# Side-chain swaps in a minibinder against a BadM/Rrf2 family regulator

A loop tyrosine, with five side chains of the starting binder gathered around it, is the most distinctive residue of this site. It belongs to the target, a BadM/Rrf2 family transcriptional regulator from Verrucomicrobiota. All structures and binding effects described here are predicted by computation, not measured in a laboratory.

Target sequence, possibly one domain of the protein: MQLTTHSDYALRLLIYLTSHSTRKVSTREVADAYGISLNHLTKVAKSLTKAGWLLAARGGGGGLTLAPHTREARVGEIVRYTEYTCDVAECFDAKANTCPITSVCRLKPLLYRAQKAFFDVLDTATIEDIARNPGELNAIFESPRPKQKVRAK

Starting minibinder, 75 residues: QPLSQMSIADAAKELMRRAGSFANGAEARRALDALQRRLEREAGELSRYRATRIENRLMEFELMVDDLEEEEARQ

Computed backbone of the complex, before any changes:
């Protein structure tokens, strides 16, 4: 099980901006720091701005800052917004479900508890909490690194 | 079944399921663009929540197409 690229990059962007909260930050700077696609990150930044978690400067390079309440947002809240589904099995979607035992299934309730537990854990931490090691983060971001390879499927 | 005969929500899910069957990035991009334009036309008939979920599914497919086109450009 794996978060989508949208959710992964959203969280990375929010961590970076939280560690550099004294200034506007371009998407290019963040993409370079992580070695990830600028094109993907630009689309993710637009999504987060639309949701109200980022403020974007008008014009050129598009400097980003956190919106006033974003440090206090729960990690689970970000993930629920950025994922296109939180279903862990086909039977969570009644219209798409093809499993014939759904009405008497003892596995489905267990999977619901697992999904809830996943978000319960993510809801214990804010964006501020996962970015509270700025010295360690910045030491890594300031080290040159080659671009990361595209993830294999 | 053609994607045009499905609801926009079902078409977006099916596009993702068919991701491995596109011949090249251009074909995948054309299919994506068609559904994005369709979503723009139909968004007023959807709740904001449902429109956002469809948009995020298409965005995830778009990121896959970006990667495919980038790989092709290196050939």
């Amino acid at each position: 099980m794996q978060l989508t690229t949208h959710s992964d990059y959203a969280l990375r962007l929010l961590i970076y901006l939280t560690s550099h909260s004294t200034r506007k930050v371009s998407t290019r700077e963040v993409a370079d720091a992580y070695g990830i696609s600028l094109n993907h990150l630009t689309k993710v930044a637009k999504s987060l701005t639309k949701a109200g978690w980022l403020l974007a400067a008008r014009g050129g390079g598009g400097g980003l800052t956190l919106a006033p309440h974003t440090r206090e947002a729960r990690v689970g809240e970000i993930v629920r917004y950025t994922e296109y589904t939180c279903d862990v099995a086909e039977c969570f979607d009644a219209k798409a479900n093809t499993c014939p035992i759904t009405s008497v299934c003892r596995l489905k309730p267990l999977l619901y508890r697992a999904q809830k537990a996943f978000f319960d854990v993510l809801d214990t931490a804010t964006i501020e909490d996962i970015a509270r090691n700025p010295g360690e983060l910045n030491a890594i971001f300031e080290s040159p690194r080659p671009k990361q390879k595209v993830r294999a499927k | 079944q053609p994607l045009s005969q499905m609801s926009i929500a079902d078409a977006a899910k099916e596009l993702m399921r068919r991701a491995g069957s596109f011949a090249n990035g251009a074909e995948a991009r054309r299919a994506l663009d068609a559904l994005q334009r369709r979503l723009e036309r139909e968004a007023g008939e959807l709740s904001r929540y449902r429109a956002t979920r469809i948009e995020n599914r298409l965005m995830e497919f778009e990121l896959m197409v970006d990667d495919l086109e980038e790989e092709e450009a290196r050939q």

The binder meets the target mainly through its third helix, which runs past that tyrosine, Tyr84, and the target segments Thr4 to His6 and Asn39 to Lys50. Each round makes one or two swaps in the baseline, the best binder so far, and is judged against it.

Round 1. K13Q ranks worse than the starting design. Lys13, on the binder's first helix, forms a salt bridge with target Asp93. Neutral glutamine cannot supply that charge pairing, which may explain the loss, although the variant has no reliably modelled position on the target.

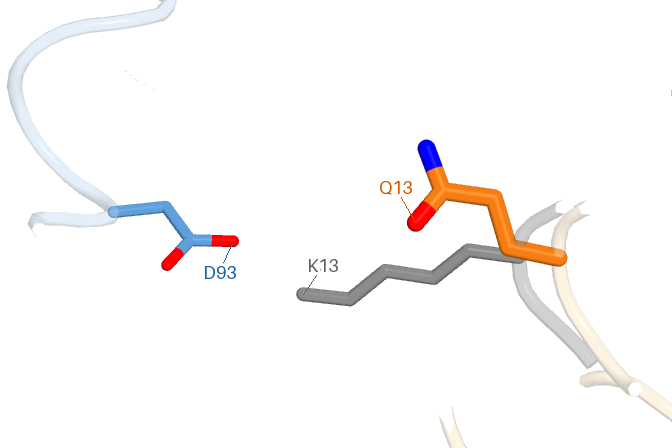
K13Q beside target Asp93, with the old side chain in gray, the new one in orange and the target's residues in blue. The close-ups each come from a single predicted structure, whose polar contacts are dashed; a bond that most other predictions lack is treated as absent in the text.

Round 2. D67Q is a far poorer predicted binder. Asp67, late in the binder's third helix, rests against target Val150. The glutamine variant cannot be placed with confidence, and that original contact does little to explain so large a drop.

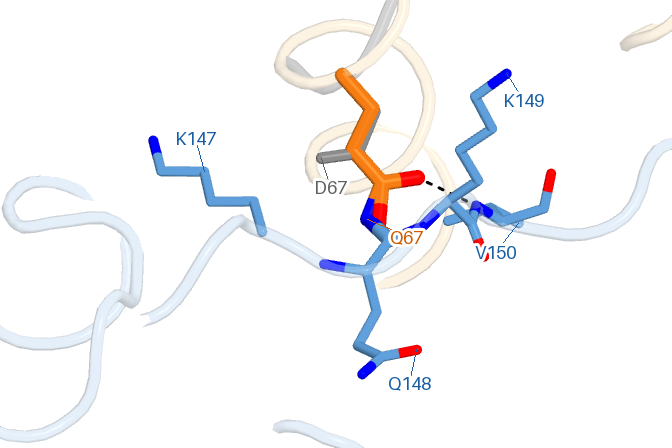
D67Q with target Lys147 to Val150, the old binder laid onto the new pose.

Round 3. E60L is computed to be strongly unfavorable. Glu60, midway along the same helix, lies against target Thr4 and Tyr84 and hydrogen-bonds to the backbone of Thr5. Leucine has no polar group for that bond, a plausible cause, though the resulting pose is uncertain.

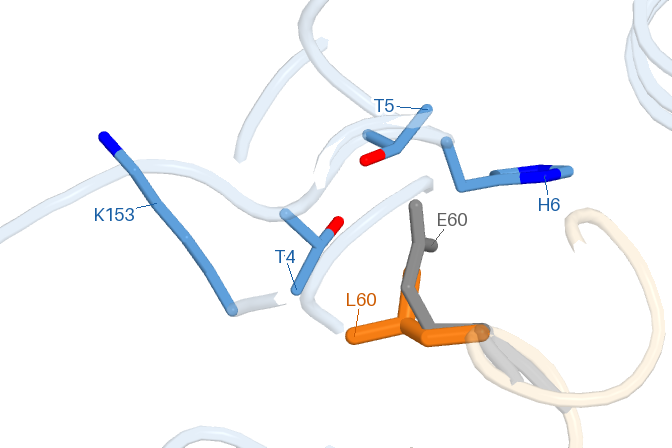
E60L with target Thr4, Thr5, His6 and Lys153, the old binder overlaid on the new pose.

Round 4. R53K ranks far better and becomes the baseline. Like arginine, the lysine hydrogen-bonds to the backbone of target Arg80 and Glu83 and leans on Tyr84. Elsewhere, binder Asn56 gains contact with target His6, and binder Glu70 pairs with target Lys147. Lysine's compact charged tip may reach the same backbone oxygens while letting the helix settle more comfortably.

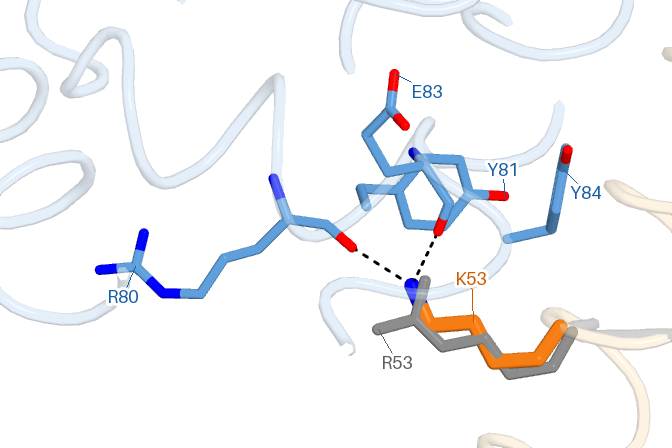
R53K among target Arg80, Tyr81, Glu83 and Tyr84.

Round 5. E55Y gives a poorer predicted binder. Binder Glu55 forms a salt bridge with target Lys50, whereas tyrosine finds no lasting partner. Farther along, binder Glu71 pairs with target Lys149, but binder Arg74 also brings a like charge near it. These mixed changes leave the cause unclear.

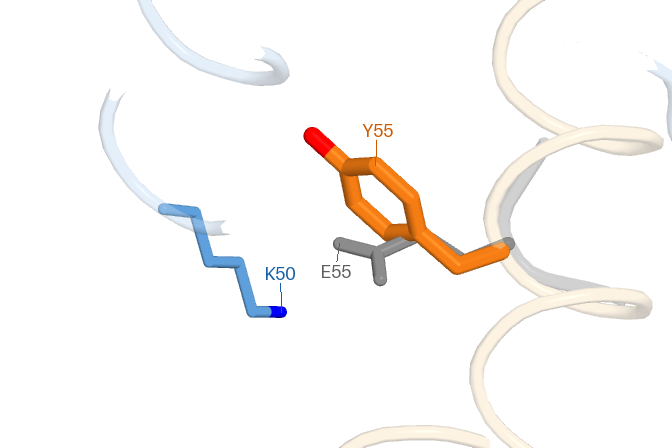
E55Y next to target Lys50.

Round 6. E62D leaves the ranking about the same and is not kept. The shorter aspartate preserves both the packing and the salt bridge with target Lys43, so either acid appears to serve. Binder Asn56 and Asp67 lose their packing against target His6 and Val150, respectively, at no evident net cost.

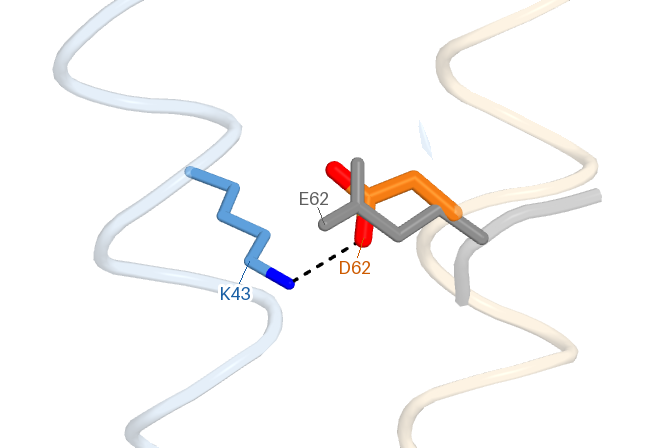
E62D next to target Lys43.

Round 7. E62K/D67L ranks far worse. The first swap puts a positive charge where binder Glu62 pairs with target Lys43. The second removes an aspartate that, in this baseline, hydrogen-bonds to target His40 and touches Val150. No dependable pose emerges, and either swap or both could be responsible.

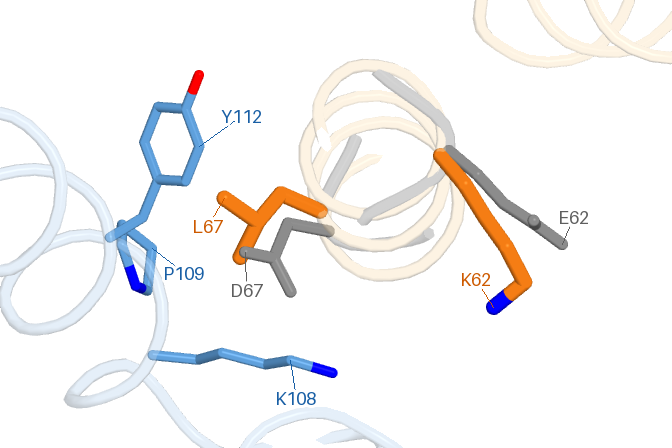
E62K/D67L with target Lys108, Pro109 and Tyr112, the old binder laid onto the new pose.

Round 8. M59L is computed to be favorable and joins R53K in the baseline. Binder Met59 touches target His6, Lys43, Val44 and Ser47, while leucine keeps only His6; binder Glu60 gains packing against target Thr5. The contacts do not readily explain the gain, though the less flexible leucine may be easier to hold in place.

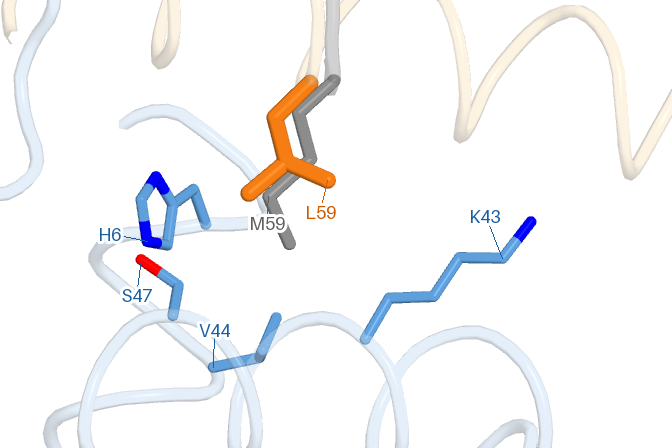
M59L among target His6, Lys43, Val44 and Ser47.

Round 9. With E60H, the design ranks worse. Binder Glu60 now hydrogen-bonds to the backbone of target Thr5 and His6, at the start of a helix, where exposed amide groups generally welcome a negative charge. Histidine stays against target Thr4 and Tyr84 but loses both bonds and the Thr5 packing, probably the source of the penalty.

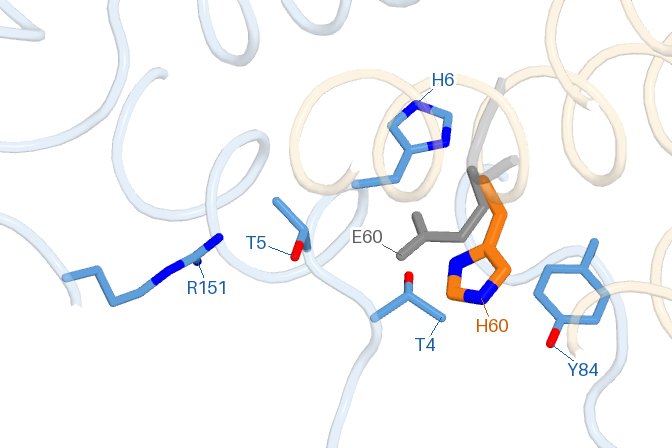
E60H with target Thr4, Thr5, His6, Tyr84 and Arg151.

Round 10. E60Q yields a far poorer predicted binder. Glutamine keeps the bond to the target's His6 backbone and still touches Thr4 and Tyr84, but lets go of Thr5. Its close resemblance to glutamate suggests that charge matters here. The contacts do not show why it fares worse than histidine.

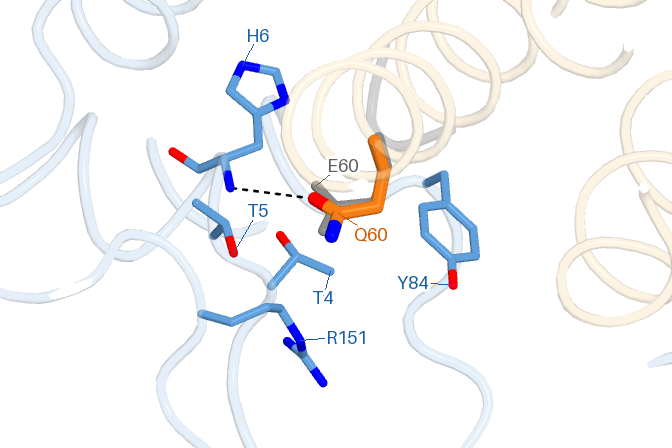
E60Q with target Thr4, Thr5, His6, Tyr84 and Arg151.

Round 11. E55R is computed to be roughly neutral, so the baseline stands. Arginine lies against target Lys50, replacing a salt bridge with two neighboring positive charges. The bridge therefore seems dispensable, and its loss alone is unlikely to account for the tyrosine result.

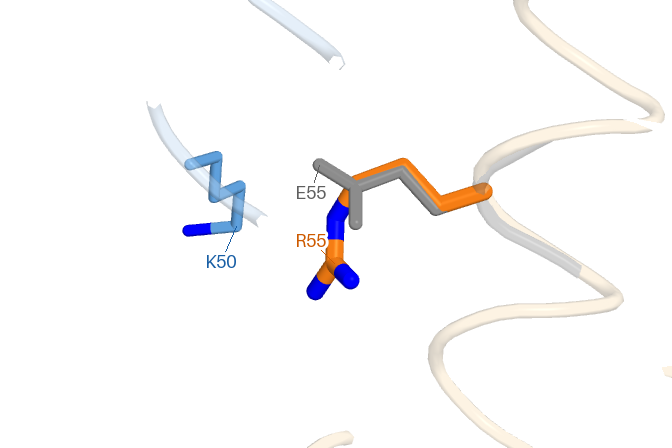
E55R next to target Lys50.

Round 12. E60D ranks worse. Aspartate retains the charge and the packing against target Thr4 and Tyr84, but bonds to neither the Thr5 nor the His6 backbone. One carbon shorter than glutamate, it apparently lacks the reach.

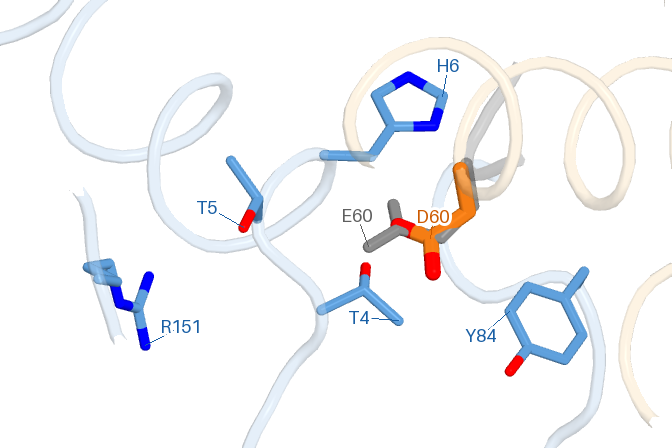
E60D with target Thr4, Thr5, His6, Tyr84 and Arg151.

Round 13. The computed effect of R57K is strongly unfavorable. Both side chains sit against target Tyr84, so the contacts offer no explanation. Arginine's flat guanidinium group may suit the aromatic ring better from this position.

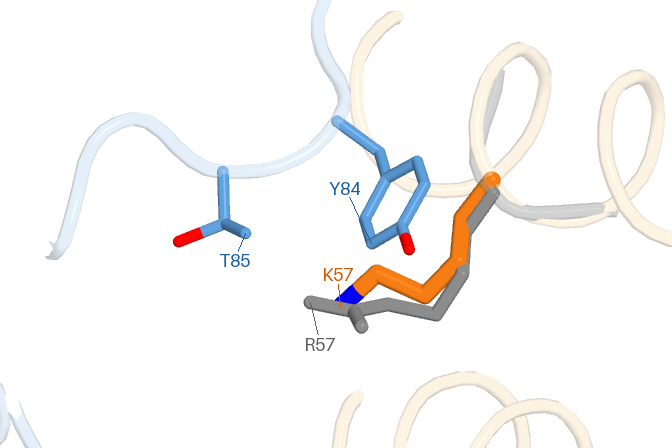
R57K beside target Tyr84 and Thr85.

Round 14. E62D/L63F is a better predicted binder, and both swaps enter the baseline. Binder Asp62 keeps the salt bridge to target Lys43. Phenylalanine still touches target Thr5 and His40 and adds His6 and Val44, giving up leucine's Lys43 contact and a backbone hydrogen bond to His40. Binder Lys53 gains a bond to the target's Tyr81 backbone, and binder Glu60 trades packing against target Thr5 for a bond to Thr4. Since E62D alone is neutral on an earlier baseline, the larger aromatic ring is the likelier source of the gain.

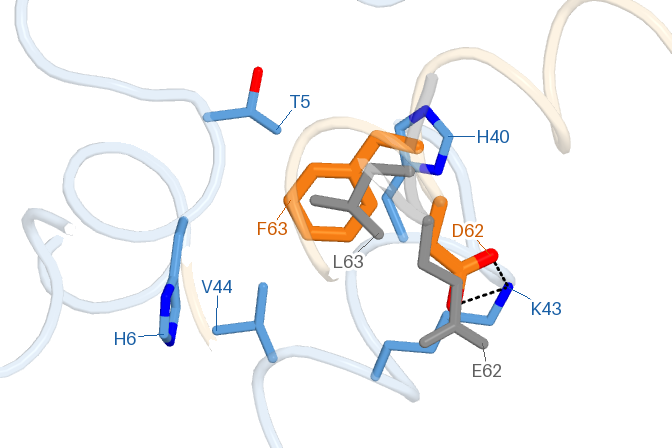
E62D/L63F among target Thr5, His6, His40, Lys43 and Val44.

Round 15. E60F/E71H ranks far worse. Phenylalanine touches target Thr4 and Tyr84 but forfeits all of glutamate's hydrogen bonds, and binder Lys53 loses its bond to target Tyr81. Binder position 71 has no stable target contact before or after. That points to E60F, in line with the other swaps there, although the pair is not separated.

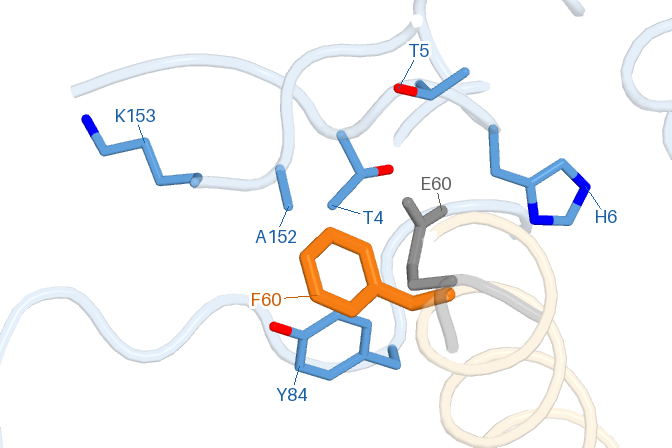
E60F with target Thr4 to His6, Tyr84, Ala152 and Lys153.

Round 16. L59T/D66Q is computed to be highly unfavorable. Binder Leu59 touches target His6 and Lys43 in this baseline, and threonine keeps only Lys43. Glutamine stays against target His40 but lacks the salt bridge from binder Asp66 to target Lys43. Binder Lys53 again loses its bond to target Tyr81. Reduced packing and lost charge pairing may both contribute.

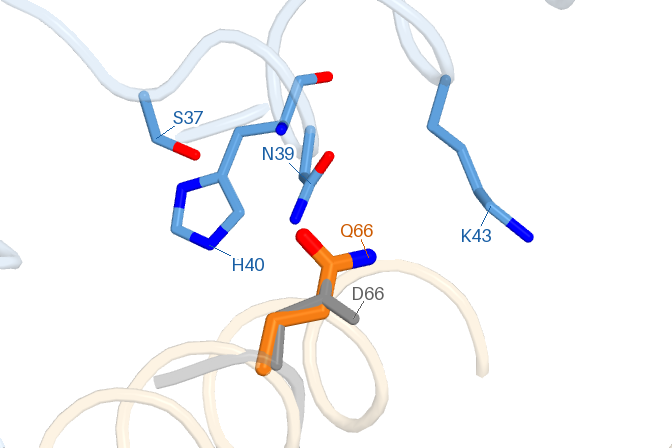
D66Q with target Ser37, Asn39, His40 and Lys43.

Round 17. K53R/D62S produces a poorer predicted binder. Arginine remains against target Tyr84 but bonds only to the Glu83 backbone, where lysine also reaches Arg80 and Tyr81. Serine replaces the salt bridge to target Lys43 with a hydrogen bond, and binder Glu60 shifts a bond from target Thr4 to Thr5. The result agrees with round 4, but serine may share the blame.

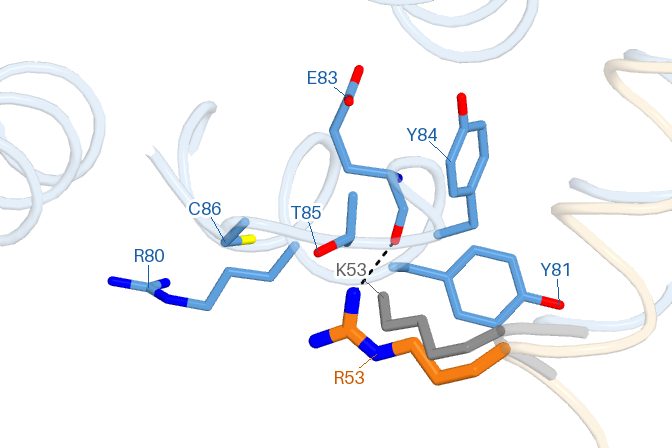
K53R with target Arg80, Tyr81 and Glu83 to Cys86.

Round 18. F63S ranks far worse. Small, polar serine presumably cannot cover the surface that binder Phe63 spans across target Thr5, His6, His40 and Val44. The modelled complex is too uncertain to assign new contacts.

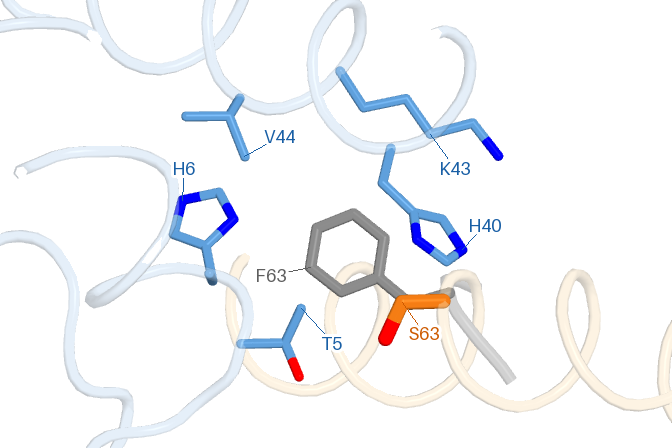
F63S among target Thr5, His6, His40, Lys43 and Val44.

The best design overall is the baseline from round 14, carrying R53K/M59L/E62D/L63F. It ranks far better than the start, and its interface is predicted with confidence.

Final sequence: QPLSQMSIADAAKELMRRAGSFANGAEARRALDALQRRLEREAGELSRYRATKIENRLLEFDFMVDDLEEEEARQ

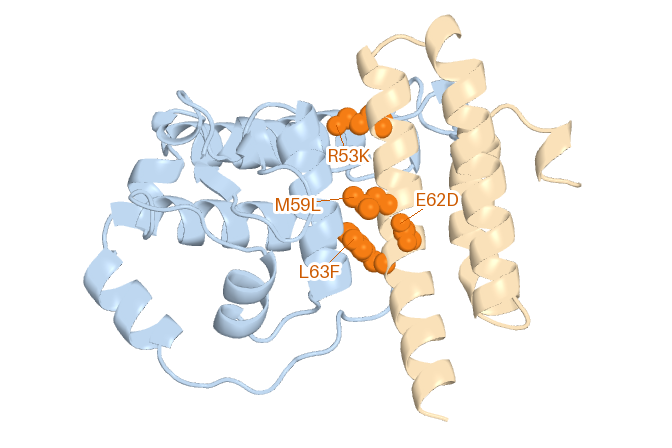
The whole final complex, with the target in pale blue, the binder in pale orange and the side chains of R53K/M59L/E62D/L63F as orange spheres.

Against this target, the predictions favor a helix that combines hydrogen bonds to exposed backbone with nonpolar packing. Binder position 60 calls for glutamate, apparently for both its charge and its reach toward target Thr5 and His6. Around target Tyr84, they favor lysine at binder position 53 and arginine at 57, and the two are not interchangeable. Leucine at 59 and, most likely, phenylalanine at 63 suit the surface around target His6.

The favored binder also presents acids to target Lys43 from positions 62 and 66, although their removal is tested only in paired swaps, and either acid serves at 62. It keeps Asp67 near target His40 and Lys13 opposite target Asp93, while position 55 accepts glutamate or arginine. The predictions argue against replacing binder Glu60, shrinking position 63 to serine, or placing glutamine at 13 or 67 or tyrosine at 55.